# Editing a minibinder against a bacterial HxlR family regulator

The starting design was a 64-residue minibinder that laid its β-strands, neighbouring loops and first helix against a bacterial HxlR family transcriptional regulator.

Target: MTSNPPVWNVMLDTCPSRTSLARIANKWTAMIVIALSEGPARFGTVRHAVGGISGKVLASTLRDLERDGILTRTAFDEMPPRVEYELTPLGQTLREPLMALGLWAEQHIEEVLGARDAFDDRRSDETGSTPESEKLPRRGL

Starting binder: SIEEKLRAFLEKYVDIDYDDIPEENLSITLEDDGGAYVEITFDGKDYTFNYDVDYGNFVLLWKN

Predicted structure:
């Protein structure tokens, strides 16, 4: 049997590429990659740029991204020691796809919210929250 | 052992006595790889540290 490279397919439940896809689908991942796009940054700089993330979630997400080779962490012998995070060449390949997803979200959010509101309004009407008014004829005068 | 390392780090780099930190102001979360995430509030200041296994010591992540 030749040692041909495997053919990876995210549509297969056994394909390990699903784990990478799941990680990059995390909203924090997109924002962290964008925050690191301009070069190395300290933890506090990334936390400030990614509004709403907790320190604990940021630290665990950065560790997961480091484990997958998307970024590196470099410690510096200062007083006290400090750390910087930087995208690897692999991590840099994620800039464009993640920026495209972010732009899609920004460009379409009003349409998405409108659809959500319409859905919620239909559910309110269909549940019959209005008493006896359901008897009003909908057809012609 | 993580506590021993934290105690030494705080004394050397931050001038904080570990034993002076109230329990409610210290949070240590152990990581699967032997690392740790630490939050401390002391003297009205908030500190965030990480034990970096590859570096072999704590590093300051953030301080306000």
């Amino acid at each position: 049997m030749t040692s041909n490279p495997p053919v990876w397919n995210v549509m297969l439940d056994t394909c390990p590429s699903r784990t990478s896809l799941a990680r990059i689908a995390n909203k924090w991942t997109a924002m962290i990659v964008i925050a690191l796009s301009e070069g190395p940054a300290r933890f506090g700089t990334v936390r400030h740029a990614v509004g709403g993330i907790s320190g604990k979630v940021l630290a665990s997400t950065l560790r997961d991204l480091e484990r997958d080779g998307i970024l590196t962490r470099t410690a510096f012998d200062e007083m006290p020691p400090r750390v910087e995070y930087e995208l690897t060449p692999l991590g840099q390949t994620l800039r464009e796809p993640l920026m495209a997803l972010g732009l899609w979200a920004e460009q379409h959010i009003e349409e998405v919210l409108g659809a959500r509101d319409a859905f919620d309004d239909r559910r309110s009407d269909e549940t019959g929250s209005t008493p006896e008014s359901e008897k009003l004829p909908r057809r012609g005068l | 052992s993580i506590e021993e390392k934290l105690r030494a780090f705080l004394e050397k780099y931050v001038d904080i006595d570990y034993d002076d930190i109230p329990e409610e102001n210290l949070s240590i979360t152990l990581e699967d790889d032997g690392g740790a995430y630490v939050e401390i509030t002391f003297d009205g200041k908030d500190y965030t540290f990480n034990y970096d296994v590859d570096y072999g010591n704590f590093v300051l992540l953030w301080k306000n």

The binder's Phe9, Tyr13, Tyr55, Val59 and Leu60 gathered around the target loop containing Pro80 and Pro81. Its first two strands met the target helix bearing Lys56 and Arg63, its third faced Arg73, and its fourth reached Phe43. All structures and changes in binding described here were computed, not measured. Each step edited the working design, meaning the best so far.

## Step 1: Glu31→Asn and Leu60→Ser

This pair was predicted to underperform the starting design. In strands 1 and 4, Glu31 had rested against target Arg63 and Leu60 against Pro80. The smaller polar replacements may have covered these residues less well, but the variant could not be placed reliably.

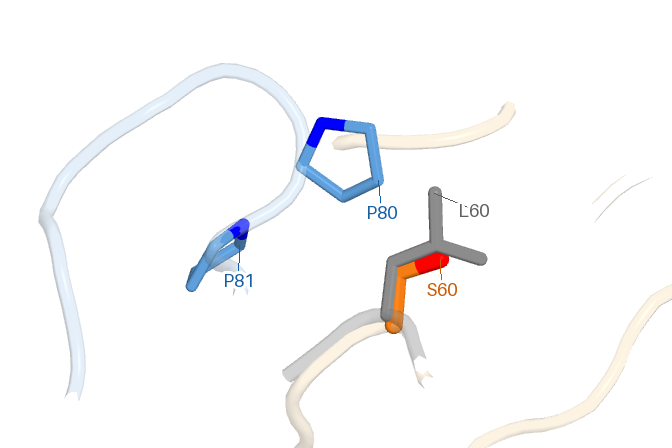
Leu60→Ser near target Pro80 and Pro81, with the old side chain gray, the new one orange and target residues blue. In every panel, a dashed line is a polar contact in that particular model; only those that persist from model to model count as bonds in the text.

## Step 2: Leu61→Ala and Trp62→Gln

Modelling suggested poorer binding. Both original strand 4 residues had touched target Phe43, and Trp62 also reached Gly44. The pair removed much nonpolar surface, a plausible cost, although the new binding geometry was uncertain.

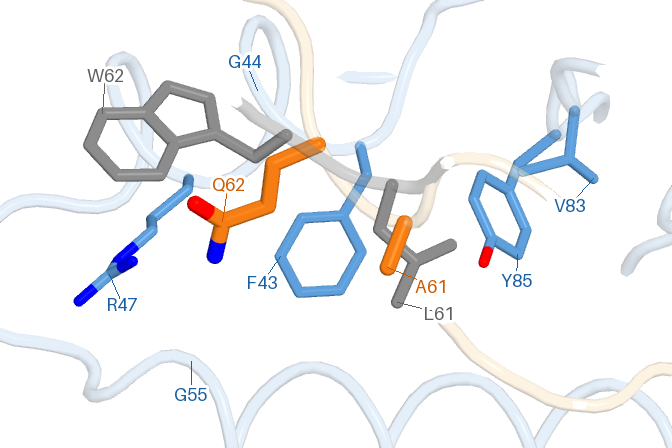
Leu61→Ala and Trp62→Gln, overlaid on the earlier pose near target Phe43 and Gly44.

## Step 3: Leu60→Asp and Leu61→Met

These edits were expected to make the binder less potent. Leu60 had covered target Pro80 while its backbone hydrogen-bonded to that of Pro81, and Leu61 had met Phe43. Aspartate may be a poor partner for proline's nonpolar ring, but no dependable pose emerged, and the edits' effects could not be separated.

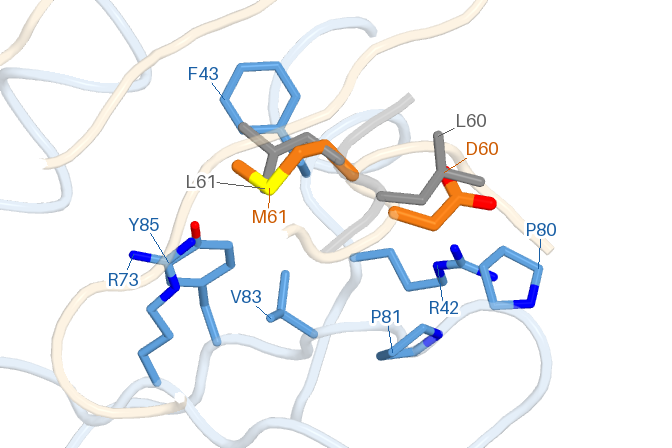
Leu60→Asp and Leu61→Met near target Phe43, Pro80 and Pro81.

## Step 4: Glu31→Gln and Tyr37→Trp

The predicted change in binding was a decrease. Gln31 kept the contact with target Arg63. In strand 2, Trp37 still lay against Gly55, Lys56 and Ala59 and now reached Phe43, but it lacked tyrosine's hydrogen bond to the Lys56 backbone. Binder Thr29 also left Lys56. The larger ring's reach apparently did not offset the pair's losses.

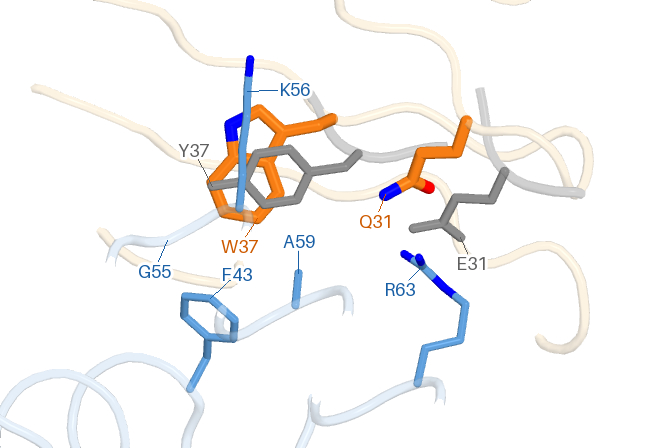
Glu31→Gln and Tyr37→Trp beside target Phe43, Gly55, Lys56, Ala59 and Arg63.

## Step 5: Phe58→Met

This variant fell far short of the working design in predicted binding. Phe58, in strand 4, had only grazed target Pro81, so direct contacts did not explain the drop. The ring may have supported the binder's own fold, and without it the complex could not be modelled confidently.

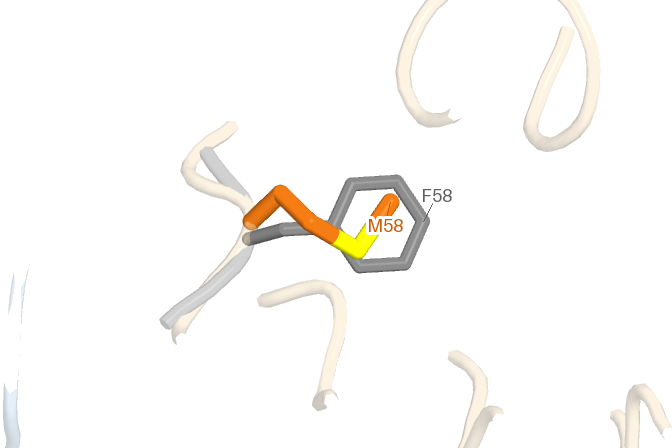
Phe58→Met overlaid on the earlier pose, with no target residue near enough to draw.

## Step 6: Tyr55→Leu

The calculation pointed to poorer binding. From a binder loop, Tyr55 had nestled against target Ala75, Asp77 and Pro81 and hydrogen-bonded to Asp77. Leucine has neither the flat ring nor the hydroxyl, which probably mattered, though its placement was unresolved.

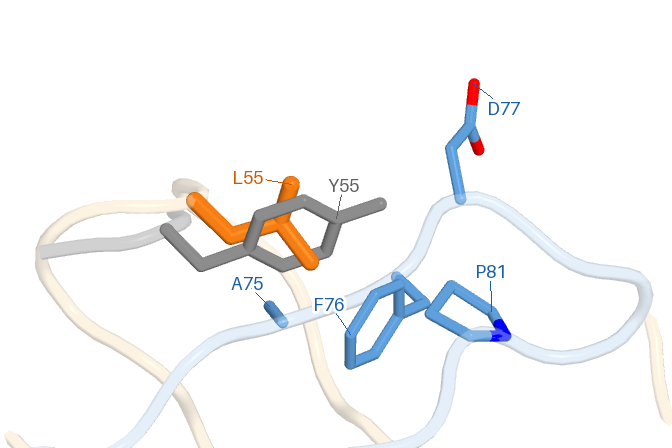
Tyr55→Leu near target Ala75, Asp77 and Pro81.

## Step 7: Asp52→Asn

This edit was predicted to lower potency. Asp52, in strand 3, had formed a salt bridge with target Arg73. No reliable pose was found, but asparagine keeps roughly the same shape, making the missing negative charge the likely cause.

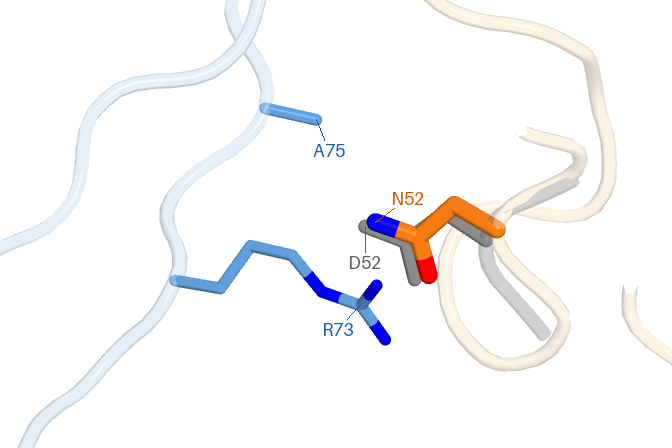
Asp52→Asn near target Arg73 and Ala75.

## Step 8: Leu60→Ile and Leu61→Glu

Computed binding showed a large decrease. The leucines had lain against target Pro80 and Phe43, and the variant had no trustworthy pose. Bringing a charge toward Phe43 seemed the harsher change, although isoleucine's different branching could also have contributed.

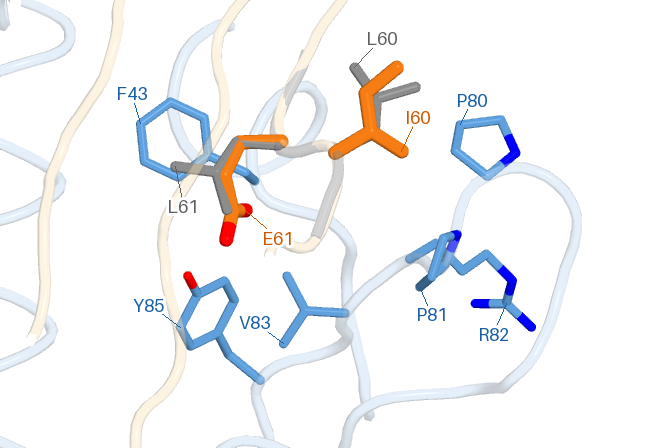
Leu60→Ile and Leu61→Glu, overlaid on the earlier pose near target Phe43, Pro80 and Pro81.

## Step 9: Glu31→Tyr

This variant was predicted to roughly match the working design. Tyrosine took over glutamate's contact with target Arg63. Elsewhere, binder Asp54 gained a salt bridge to Arg73 while Asn50 lost its hydrogen bond to it, perhaps an even trade. The starting design remained the working design.

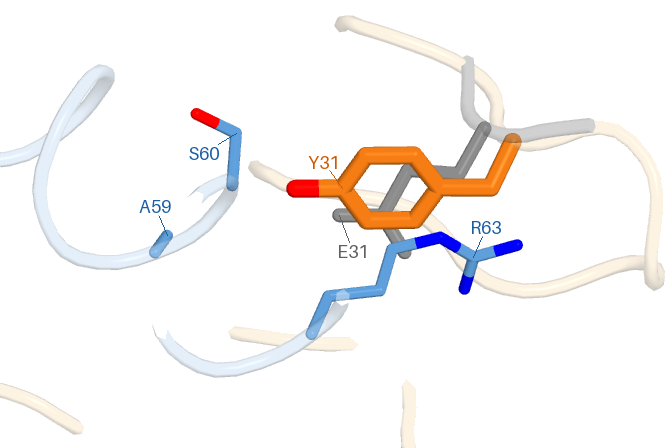
Glu31→Tyr beside target Ala59, Ser60 and Arg63.

## Step 10: Asp33→Trp and Asn50→Leu

Modelling suggested better binding, and this variant became the working design. Asp33, in a loop, had scarcely reached target Arg63, whereas tryptophan lay against it. In strand 3, Leu50 replaced a hydrogen bond to Arg73 with packing. Arginine's flat head and hydrocarbon stem can accept nonpolar neighbours, so either edit might have helped, even as binder Thr29 slipped off Lys56.

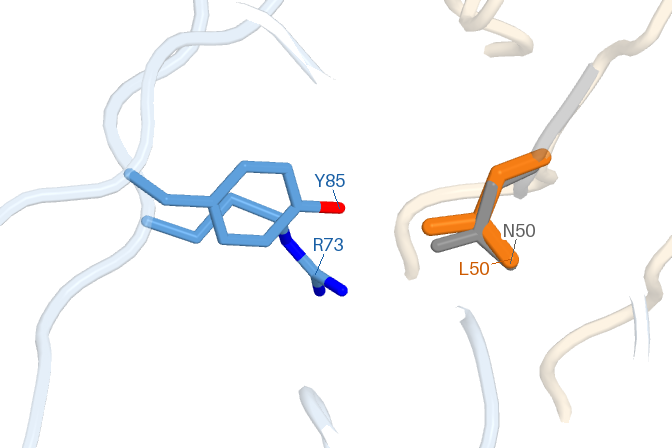
Asn50→Leu beside target Arg73 and Tyr85.

## Step 11: Glu31→Arg

The binder was expected to be far less potent. Glu31 now only brushed target Arg63, and Arg31 merely skimmed Lys56 and Ser60. Binder Leu50 lost Arg73, although Asp54 gained a salt bridge to it. A positive charge near Lys56 and Arg63 was probably repelled.

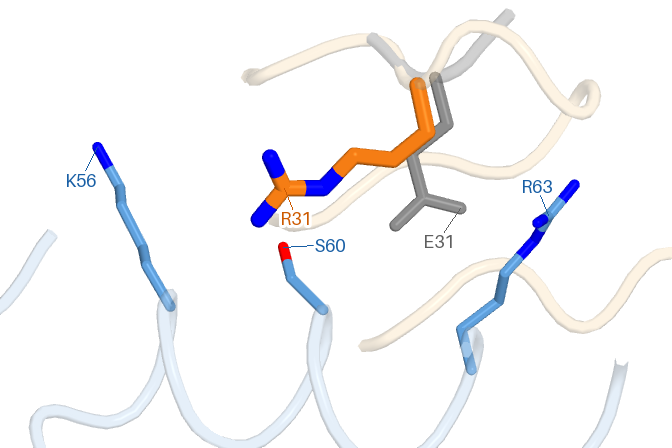
Glu31→Arg near target Lys56, Ser60 and Arg63.

## Step 12: Trp33→Asp and Tyr55→Leu

Predicted binding decreased. Asp33 exchanged tryptophan's packing for a salt bridge with target Arg63, and binder Thr29 regained Lys56. Leu55, however, lost the hydrogen bond to Asp77 and hardly reached Ala75 and Pro81. Binder Phe9 and Val59 also lost contact with Pro81 and Arg82, respectively. Together with step 6, this implicated the loss of tyrosine.

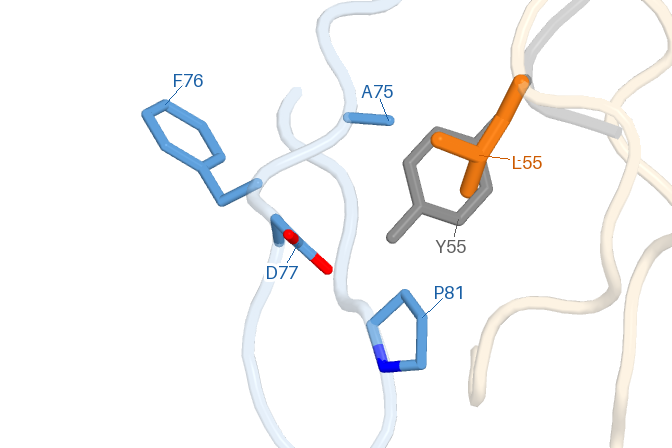
Tyr55→Leu near target Ala75, Asp77 and Pro81.

## Step 13: Tyr37→Ser and Leu50→Arg

This pair was predicted to underperform the working design by a wide margin. Tyr37 had covered target Gly55, Lys56 and Ala59 and hydrogen-bonded to the helix backbone, while Leu50 had touched Arg73. Serine was probably too short, and arginine risked repelling Arg73, but no credible pose was available to test either idea.

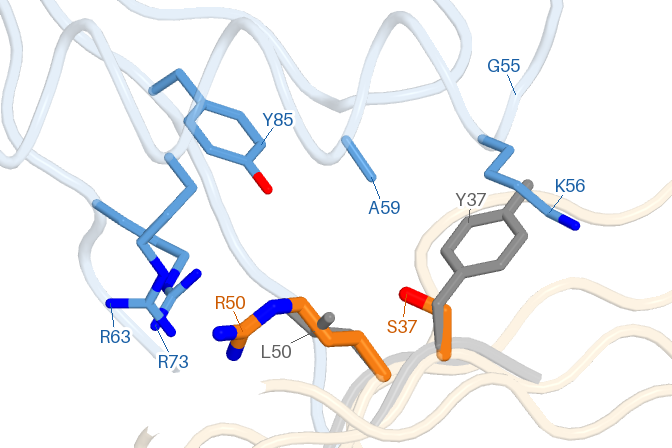
Tyr37→Ser and Leu50→Arg, overlaid on the earlier pose near target Gly55, Lys56, Ala59 and Arg73.

## Step 14: Glu31→Tyr

The calculation indicated better binding, and the edit joined Trp33 and Leu50 in the working design. Where glutamate had made little contact, Tyr31 lay against target Ala59 and Ser60 and hydrogen-bonded to the Lys56 backbone. Binder Thr29, Trp33 and Asp52 gained packing on Lys56, Ser60 and Arg73, respectively, while Tyr37 lost its hydrogen bonds to the helix and Leu50 left Arg73. The same edit had been neutral in step 9, so its value apparently depended on the rest of the binder.

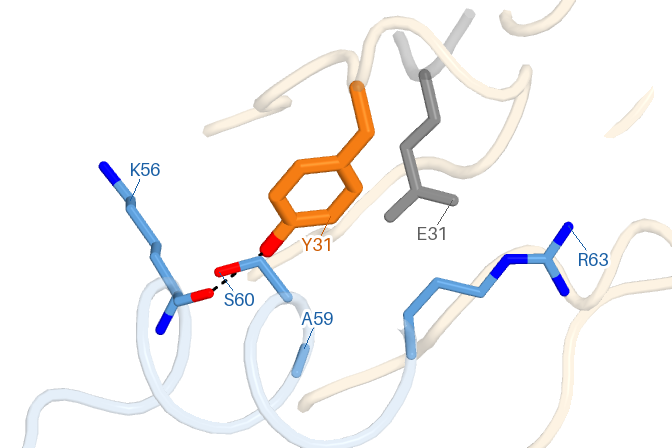
Glu31→Tyr beside target Lys56, Ala59, Ser60 and Arg63.

## Step 15: Tyr31→His and Trp62→His

These edits were predicted to cut potency sharply. His31 held no lasting contact with the target, and binder Thr29 and Trp33 came away from Lys56 and Ser60. His62, like the tryptophan at this stage, only grazed Gly44. The contacts therefore pointed toward the shorter side chain at position 31, although neither edit was tested alone.

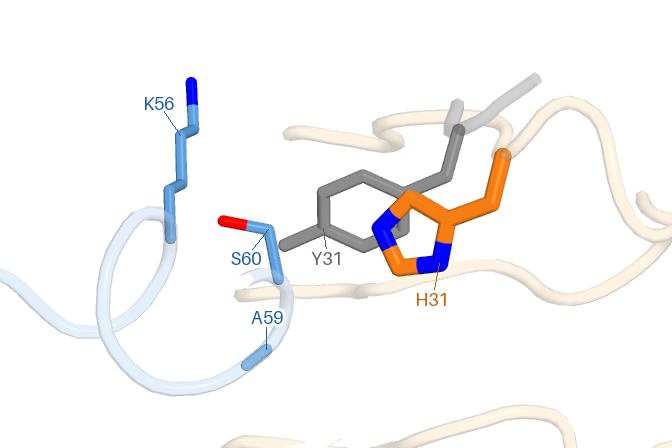
Tyr31→His near target Lys56, Ala59 and Ser60.

## Step 16: Trp33→Asp and Trp62→Thr

The computed change in binding was an increase, and both edits were kept. Trp33's packing on target Ser60 and Arg63 gave way to salt bridges from binder Asp33 and Asp32 to Arg63. Thr62 settled against Phe43, whereas tryptophan had only brushed Gly44.

Binder Tyr31 gained contact with Arg63 and ceded the Lys56 backbone hydrogen bond to Tyr37, while Thr29 lost its hydrogen bond to Lys56 and Phe9 left Pro80. Charge pairing and threonine's compact fit could both have contributed.

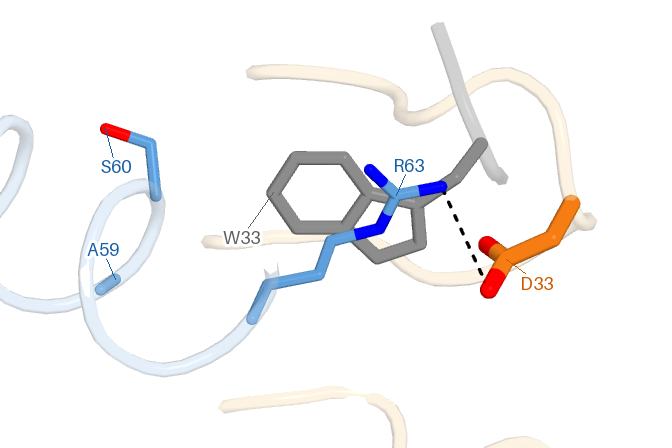
Trp33→Asp beside target Ala59, Ser60 and Arg63.

## The resulting design

Step 16 gave the best design overall: SIEEKLRAFLEKYVDIDYDDIPEENLSITLYDDGGAYVEITFDGKDYTFLYDVDYGNFVLLTKN

It differed from the start by Glu31→Tyr, Asn50→Leu and Trp62→Thr, with position 33 back at aspartate. Its predicted binding was far better than the starting design's, and its interface was modelled with confidence.

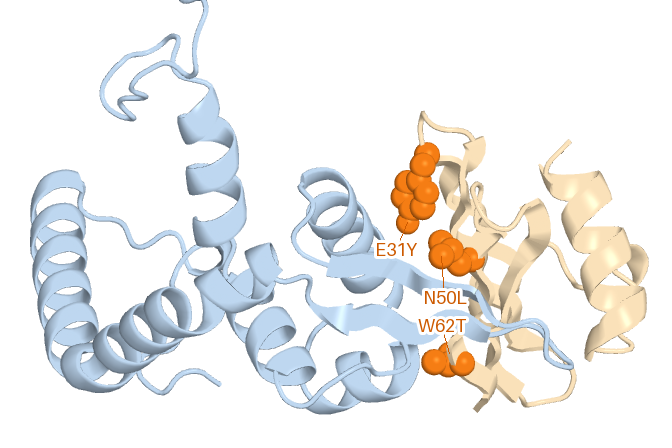
The final complex, with the target pale blue, the binder pale orange and side chains that differ from the start as orange spheres.

## What this target wants from a binder

Around the target's Pro80–Pro81 loop, the predictions favor aromatic and nonpolar cover from binder Phe9, Tyr13, Val59 and Leu60, with Tyr55 also hydrogen-bonding to Asp77. Against Phe43, they favor Leu61 and accept a compact Thr62. Along the Lys56–Arg63 helix, they favor tyrosines at binder positions 31 and 37. The target's arginines suit acidic partners: Asp32 and Asp33 for Arg63, and Asp52 and Asp54 for Arg73, with Leu50 alongside.

The predictions argue against placing arginine at binder position 31, neutralising Asp52, or exchanging Tyr55 for leucine or Phe58 for methionine. Paired edits also caution, less directly, against replacing Tyr37, shortening Tyr31, putting a positive charge at position 50, or making positions 60 and 61 polar or charged.